The target is the ribosomal subunit interface protein from Prevotellaceae.

Target sequence: MEFKLKTNKFTATDKLVAYVEKKVAKLEKHDAVQRVELTLEVVKPETSKNKEARLNVVVAGRTIHAEKIADTFEEAVDLCVDVARRELAENKENHS

Starting antibody Fv, numbered sequentially along each chain: VH: EVKLLESGGGLVQPGGSQKLSCAASGFTFSDYFMSWVRQAPGKGLEWIGEIDPVNLAANYTPSLKDKFIISRDNAKNTLYLQMSKVRSEDTALYYCARVNKLSLYYWGQGTTLTVSS VL: DIVMTQAAFSNPVTLGTSASISCRSSKSVSEALGKTLLYWYLQKPGQSPQLLIYQLSKRASGVPDRFSSSGSGTDFTLRISRVEAEDVGVYYCAQDDVDPVTFGGGTKLEIK

Modelled complex:
Amino acid sequence: MEFKLKTNKFTATDKLVAYVEKKVAKLEKHDAVQRVELTLEVVKPETSKNKEARLNVVVAGRTIHAEKIADTFEEAVDLCVDVARRELAENKENHS
Amino acid sequence: EVKLLESGGGLVQPGGSQKLSCAASGFTFSDYFMSWVRQAPGKGLEWIGEIDPVNLAANYTPSLKDKFIISRDNAKNTLYLQMSKVRSEDTALYYCARVNKLSLYYWGQGTTLTVSS
Amino acid sequence: DIVMTQAAFSNPVTLGTSASISCRSSKSVSEALGKTLLYWYLQKPGQSPQLLIYQLSKRASGVPDRFSSSGSGTDFTLRISRVEAEDVGVYYCAQDDVDPVTFGGGTKLEIK
């Protein structure tokens, strides 16, 4: 499966990339997942809670989207993955 | 140098409880997923589970879920495995491992739990 | 759970020759993050397991290039060229494509 990571306005450390890869690998264990795209961005510099994650999980016929802002990118990613995992667990019978 | 040292093994009665520890040094413990793996005498390896360093949620081999609790204390650089209702088949060498590159990359030396009877 | 199957013993090999160890999965091991999550571990006598190969074909740090791995789908092979006495031990394959992580039963490398 394809995974694309984009970082805006900062350089990701190796530890952040490793965390992201581990969390996304768990999403891709769902058979329905075709592609995962993740964008990380520092928003409104000089404020707290300014690490944004935007996650797209592409499945047949639609894309699951989550956006979260947190004090760390790891937390923001975790929150996005949690949303996507719940939506992947749903029966795909019509409500998106 | 990455070092992982398990402890807390020993002899336990059937039906009892035990808590194993894994002391970590040589790296920033709070950055990494950690895992527990066990090996019964003369047998192969069995993955018990792993724990997220950020949200502290654990994930387990399903058949072992009700027997084990994985926890960690990032301030003390220590990983834990709590066991309950132990049986003779839980006799094993218990390893902790640090996850790198989506793999069990660094292993401790293990601590032996022996369940009598 | 994906069951990983290995023969308990390899064919005995002469030092300096090549050995192959096979691993078969009960389901296809597919890609995650563009990576095949298949692994090889070595447990030398009296020691902890050590990672040899990760993500199908990548050697762990310090592992000599005489170790290589290949395969796809359900069939995977670890190859050891120029077998040395220090290579004695039990070789485990493992997968992390589908939860939980599962290991093969281990294959003991024997030297003639």

All structures and outcomes here are computed; none has been measured.

## Mutant 1

Here N to D at heavy position 100, L to M at light position 33 and V to G at light position 98 together raise predicted binding, and this mutant becomes the incumbent. In CDR-L1, methionine keeps leucine's packing against target F3 and E21 and its backbone hydrogen bond to E28, but gives up V24 and A25. Light A32 picks up target A25, and heavy V54 reaches target E75. Light G98 now grazes target K26 and K29, while heavy position 100 makes no steady contact either way. No single replacement can take the credit.

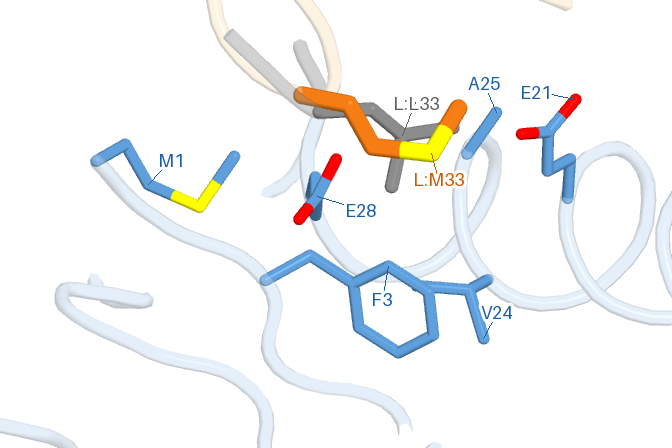
Light L to M at position 33 near target F3, E21, V24, A25 and E28, with the old side chain gray, the new one orange and the target blue. Here and below, any dashes link polar atoms that lie close in one sampled model; only those that persist from model to model count as bonds in the text.

## Mutant 2

Incorporating E to Q at light position 31 is not expected to alter affinity appreciably, so the incumbent stays. Both side chains only brush target E28. Removing a negative charge near another might seem useful, but the contact is probably too marginal to matter.

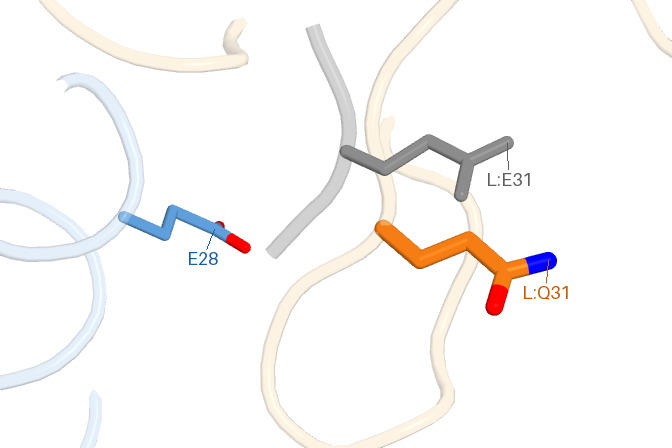
Light E to Q at position 31 beside target E28.

## Mutant 3

If S to T at light position 30 goes ahead, the incumbent is predicted to remain by far the better binder. Serine only skims target K29, and with threonine there is no reliable bound structure. So faint a contact cannot explain this; perhaps branching next to the backbone disturbs CDR-L1.

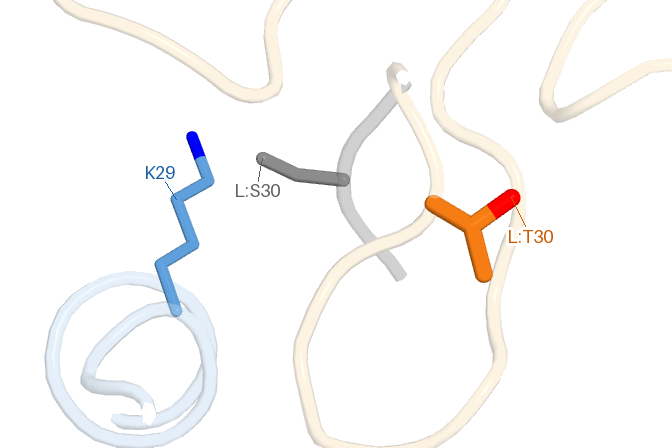
Light S to T at position 30, laid onto the earlier pose near target K29.

## Mutant 4

Here three heavy replacements, D to L at position 31, V to L at position 54 and N to G at position 59, lower predicted binding. In CDR-H1, leucine still lies against target K15 but cannot form aspartate's salt bridge. In CDR-H2, L54 holds target Y19 and E74 but loses E75, and G59 drops a faint touch on K26. Heavy D52 also stops packing on target Y19, and light M33 loses its hydrogen bond to target E28. The missing salt bridge is one plausible cost among several.

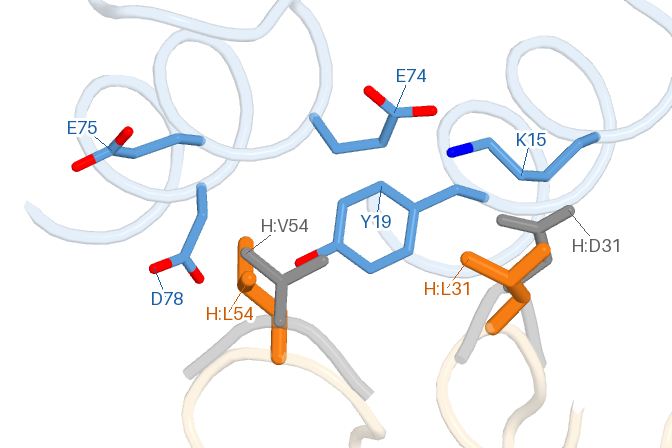
Heavy V to L at position 54 and D to L at position 31, with target K15, Y19, E74 and E75.

## Mutant 5

Incorporating N to Y at heavy position 55 is expected to reduce affinity. Asparagine both packs against target D78 and hydrogen-bonds to it; tyrosine keeps only the packing, and heavy L102 slips off target A25. The carboxylate seems to prefer a short, well-placed donor to a ring whose hydroxyl lies much farther out.

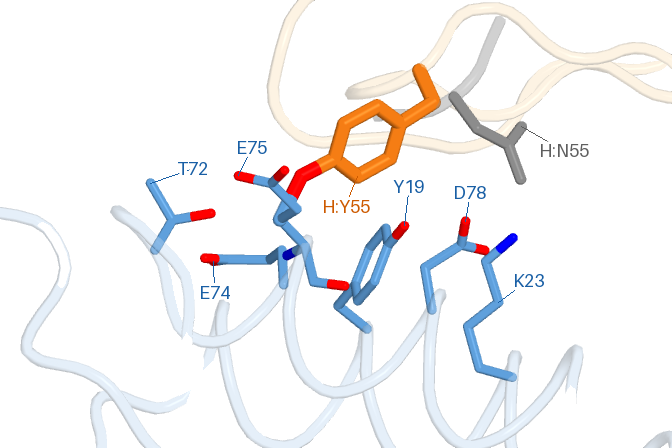
Heavy N to Y at position 55 among target Y19, K23, E74, E75 and D78.

## Mutant 6

If E to Y at heavy position 50 goes ahead, the incumbent should stay the better binder in the model. This CDR-H2 glutamate forms salt bridges with target K22 and K26, a helical turn apart. Tyrosine packs on the first and hydrogen-bonds to the second, which apparently does not make up for the charge. Heavy V54 also loses target E74, and heavy V99 loses target K22.

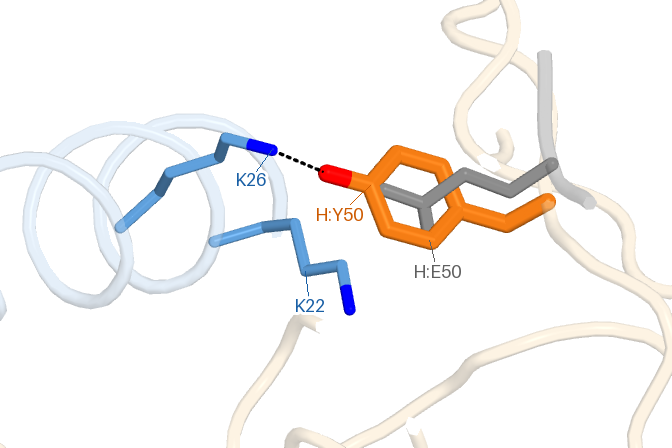
Heavy E to Y at position 50 facing target K22 and K26.

## Mutant 7

Here D to Q at heavy position 31, D to V at heavy position 52 and E to H at light position 31 sharply lower predicted binding, leaving no dependable complex. In the incumbent, heavy D31 pairs with target K15, while light E31 is peripheral. Heavy D52 packs against and hydrogen-bonds to target Y19 and pairs with K23. Valine would relieve its repulsion from target D78 but could make neither polar bond. Losing two salt bridges is a likely cause, though the effects cannot be separated.

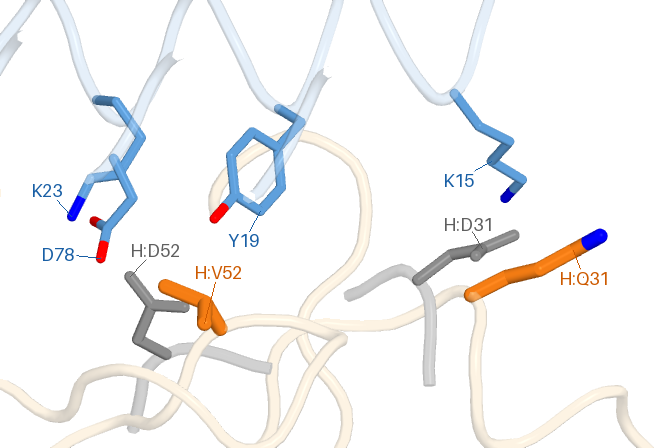
Heavy D to V at position 52 and D to Q at position 31, with target K15, Y19, K23 and D78.

## Mutant 8

Incorporating D to Y at position 52, N to V at position 55 and L to V at position 102, all heavy, is expected to reduce affinity greatly. The model cannot place this mutant with confidence. The replacements remove the charge facing target K23 and the donor for D78, and shorten the CDR-H3 side chain resting on K22 and A25. Any of these could contribute.

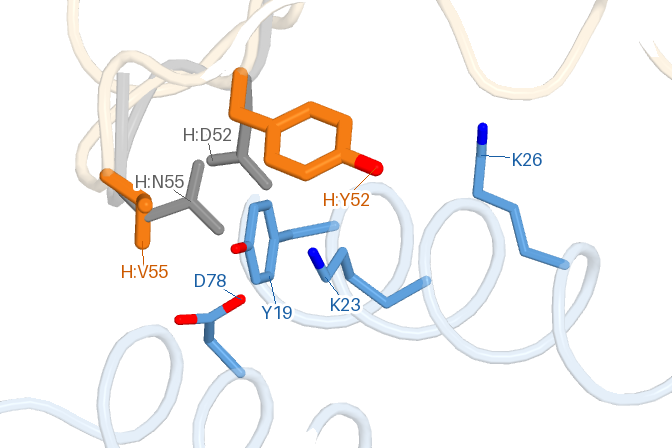
Heavy D to Y at position 52 and N to V at position 55, laid onto the earlier pose by target Y19, K23 and D78.

## Mutant 9

If V to E at heavy position 54, L to I at heavy position 102 and D to I at light position 97 go ahead, the incumbent is predicted to bind far better. No trustworthy pose emerges. Heavy V54 sits against target Y19, E74 and E75, so a glutamate there would probably be repelled. The other replacements reshape the side chain on target K22 and A25 and remove an acid near K29, so the blame may be shared.

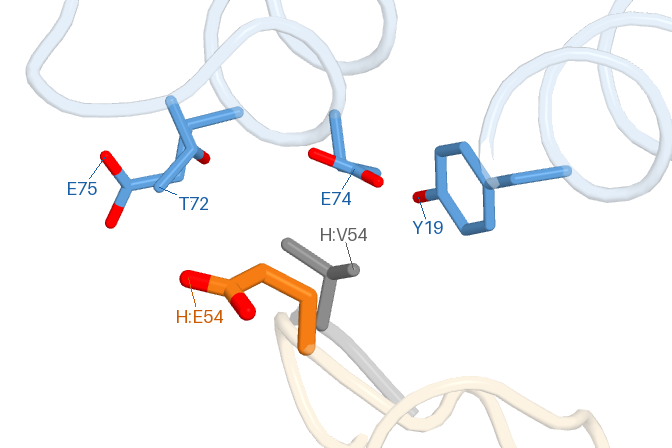
Heavy V to E at position 54, laid onto the earlier pose beside target Y19, E74 and E75.

## Mutant 10

Here F to L at heavy position 33, M to R at light position 33 and D to E at light position 97 cut predicted binding drastically, with no settled binding mode. In the incumbent, heavy F33 covers target Y19, K22 and K23, light M33 lies against target F3 and E21, and light D97 grazes target K29. Shrinking one hydrophobic anchor while charging another may be too much.

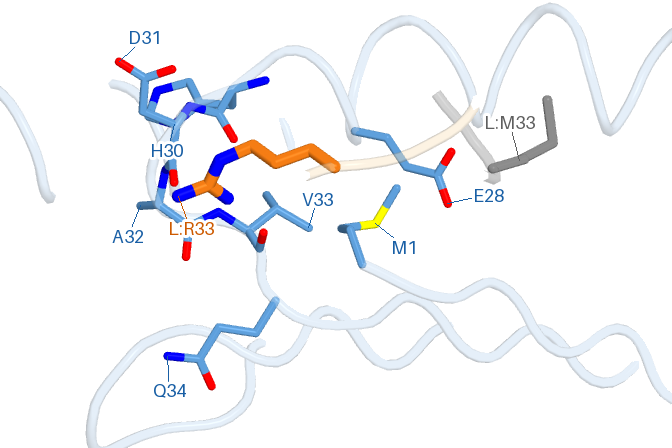
Light M to R at position 33, laid onto the earlier pose near target M1, E28 and H30 through Q34.

## Mutant 11

Incorporating P to V at light position 100 is expected to boost affinity, and the replacement is carried forward. Neither side chain steadily touches the target, yet heavy F33 now packs on target K26 and light D99 gains a salt bridge to the same lysine. Releasing proline's backbone constraint may let CDR-L3 settle more favorably.

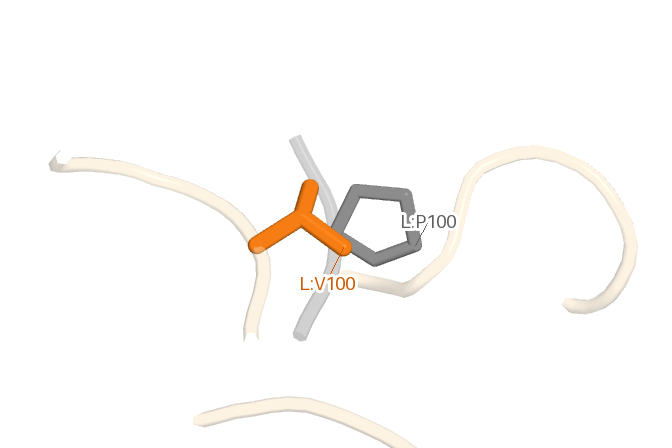
Light P to V at position 100, with no target residue close enough to draw.

## Mutant 12

If L to I at heavy position 102, D to T at light position 97 and G to S at light position 98 go ahead, the incumbent remains the better predicted binder. Isoleucine keeps target K22 but trades A25 for E21, and threonine, like aspartate, only brushes K29. Where glycine grazed the target, serine packs on A25 and makes a backbone hydrogen bond to K26. Heavy D52, however, loses its packing on target Y19, so gains in CDR-L3 may be offset elsewhere.

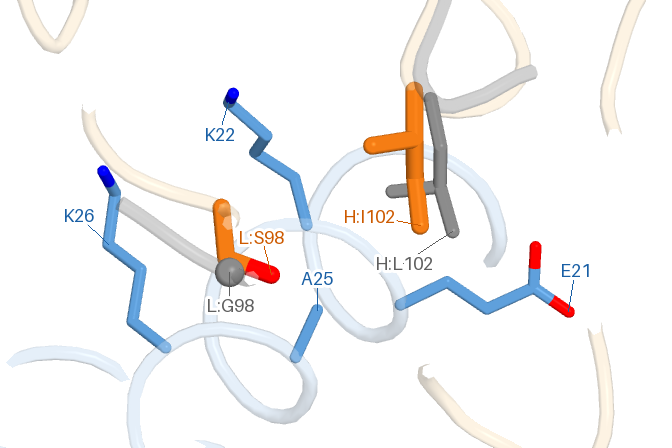
Heavy L to I at position 102 and light G to S at position 98, with target E21, K22, A25 and K26.

## Mutant 13

Here G to Y at light position 98 lowers predicted binding. Tyrosine makes the same new contacts as serine, while heavy Y32 gains target K15 and light M33 gains target A25. But heavy F33 loses target K26, and heavy D52 again stops packing on target Y19. A side chain here may nudge the heavy chain off its best fit.

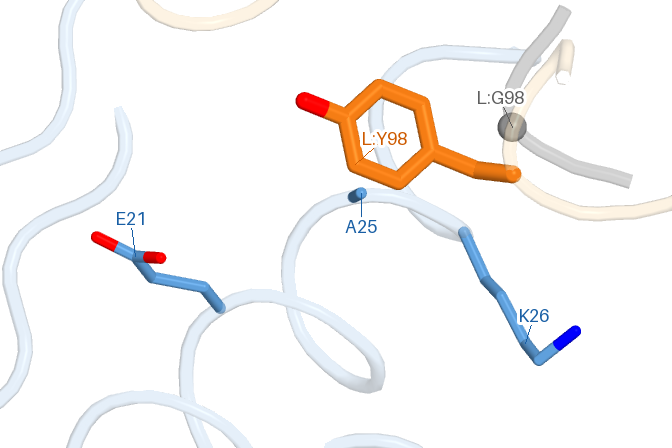
Light G to Y at position 98 against target E21, A25 and K26.

## Mutant 14

Incorporating S to H at light position 30 is expected to boost affinity, giving a new incumbent. Serine has no steady contact at this stage, and histidine only brushes target M1, E28 and K29. The benefit looks indirect: light M33 packs on target A25, and light D97 forms a salt bridge with target K29. Given the threonine result, shape seems to matter more than size here.

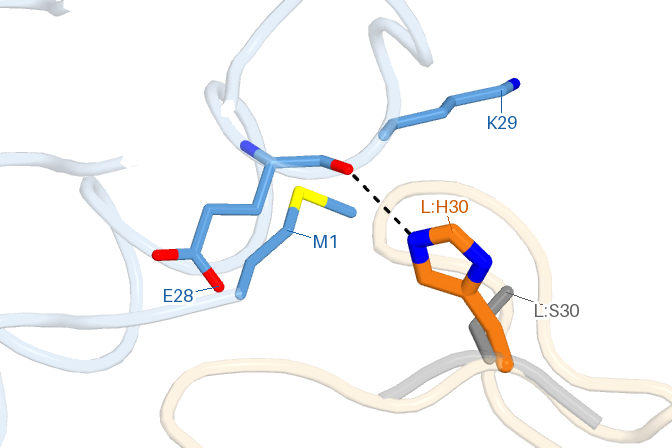
Light S to H at position 30 near target M1, E28 and K29.

## Mutant 15

If F to L at heavy position 33 goes ahead, the incumbent is predicted to stay the better binder. Phenylalanine spans target Y19, K22, K23 and K26, whereas leucine reaches only the first two. Light G98 loses a backbone hydrogen bond to target K26 and light D99 its packing on target K29, although light H30 gains a hydrogen bond to the target backbone at A25. The broad ring probably covers the lysines' aliphatic stems better.

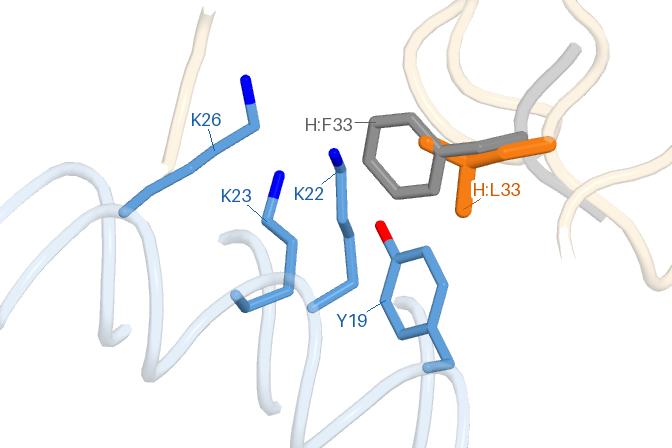
Heavy F to L at position 33 over target Y19, K22, K23 and K26.

## Mutant 16

Here V to I at position 54, N to Y at position 55 and L to M at position 102, all heavy, greatly lower predicted binding. Each sheds a target contact: isoleucine loses E75, tyrosine the hydrogen bond to D78, and methionine A25. Heavy F33 also leaves target K26, and light G34 loses a main-chain hydrogen bond with target M1. The tyrosine was unfavorable alone, and the other two may compound it.

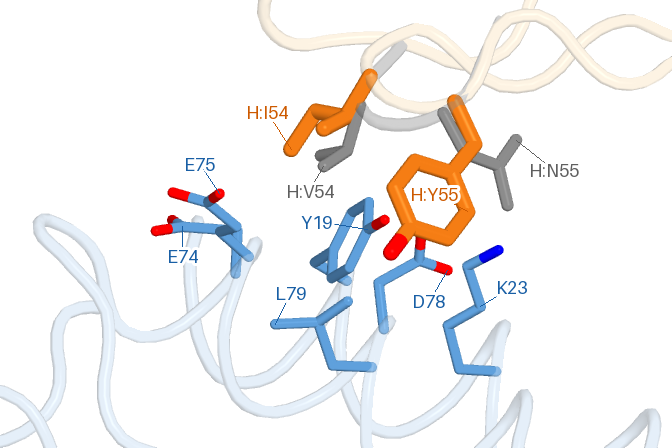
Heavy V to I at position 54 and N to Y at position 55, with target Y19, E74, E75 and D78.

## Mutant 17

Incorporating E to Q at light position 31, now beside light H30, is not expected to shift affinity noticeably, and the incumbent stands. Glutamate skims target M1 and E28, and glutamine only E28. The charge again appears dispensable.

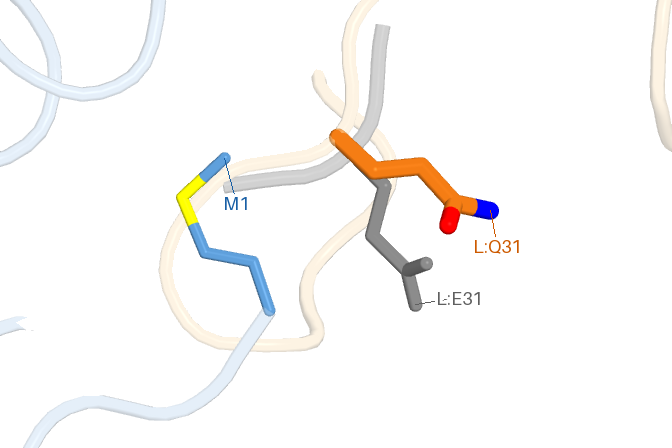
Light E to Q at position 31 near target M1.

## What the target wants

The best design is mutant 14, which has a confidently modelled interface and is predicted to bind far better than the start. It carries heavy D100 and light H30, M33, G98 and V100.

Final sequence: VH: EVKLLESGGGLVQPGGSQKLSCAASGFTFSDYFMSWVRQAPGKGLEWIGEIDPVNLAANYTPSLKDKFIISRDNAKNTLYLQMSKVRSEDTALYYCARVDKLSLYYWGQGTTLTVSS VL: DIVMTQAAFSNPVTLGTSASISCRSSKSVHEAMGKTLLYWYLQKPGQSPQLLIYQLSKRASGVPDRFSSSGSGTDFTLRISRVEAEDVGVYYCAQDDGDVVTFGGGTKLEIK

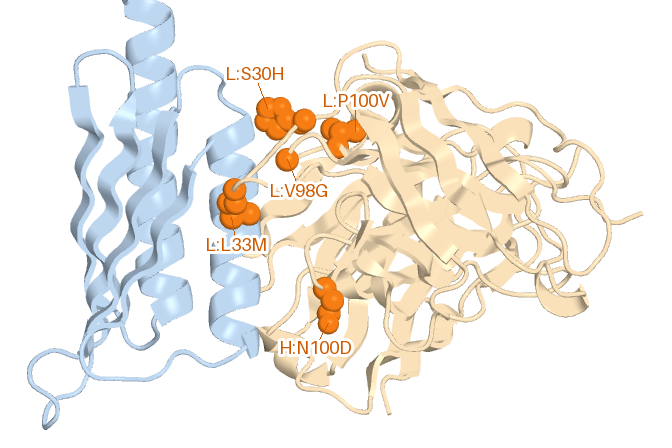
The final complex, with the target pale blue, the binder pale orange and side chains that differ from the start as orange spheres.

The predictions favor acids facing the target's helical lysines: heavy D31 for K15, heavy E50 for K22 and K26, heavy D52 for K23, light D99 for K26 and K29, and light D97 for K29. Among them they favor an aromatic ring at heavy position 33, spanning target Y19 and three lysines, and leucine at heavy position 102 on target K22 and A25.

Beside target E74, E75 and D78, the preference is for compact, neutral residues: valine at heavy position 54 and a short hydrogen-bond donor at 55. Light M33 supplies hydrophobic packing on target F3, E21, V24 and A25, with light K35 pairing with target E21. Glycine at light position 98, valine at 100 and histidine at 30 appear to help mainly by positioning their neighbors.

The predictions disfavor neutralizing the heavy chain's lysine-facing acids, shrinking heavy F33, threonine at light position 30, and tyrosine at heavy position 55 or light position 98. An acid at heavy position 54 and arginine at light position 33 also look risky, though each was tried only in combination.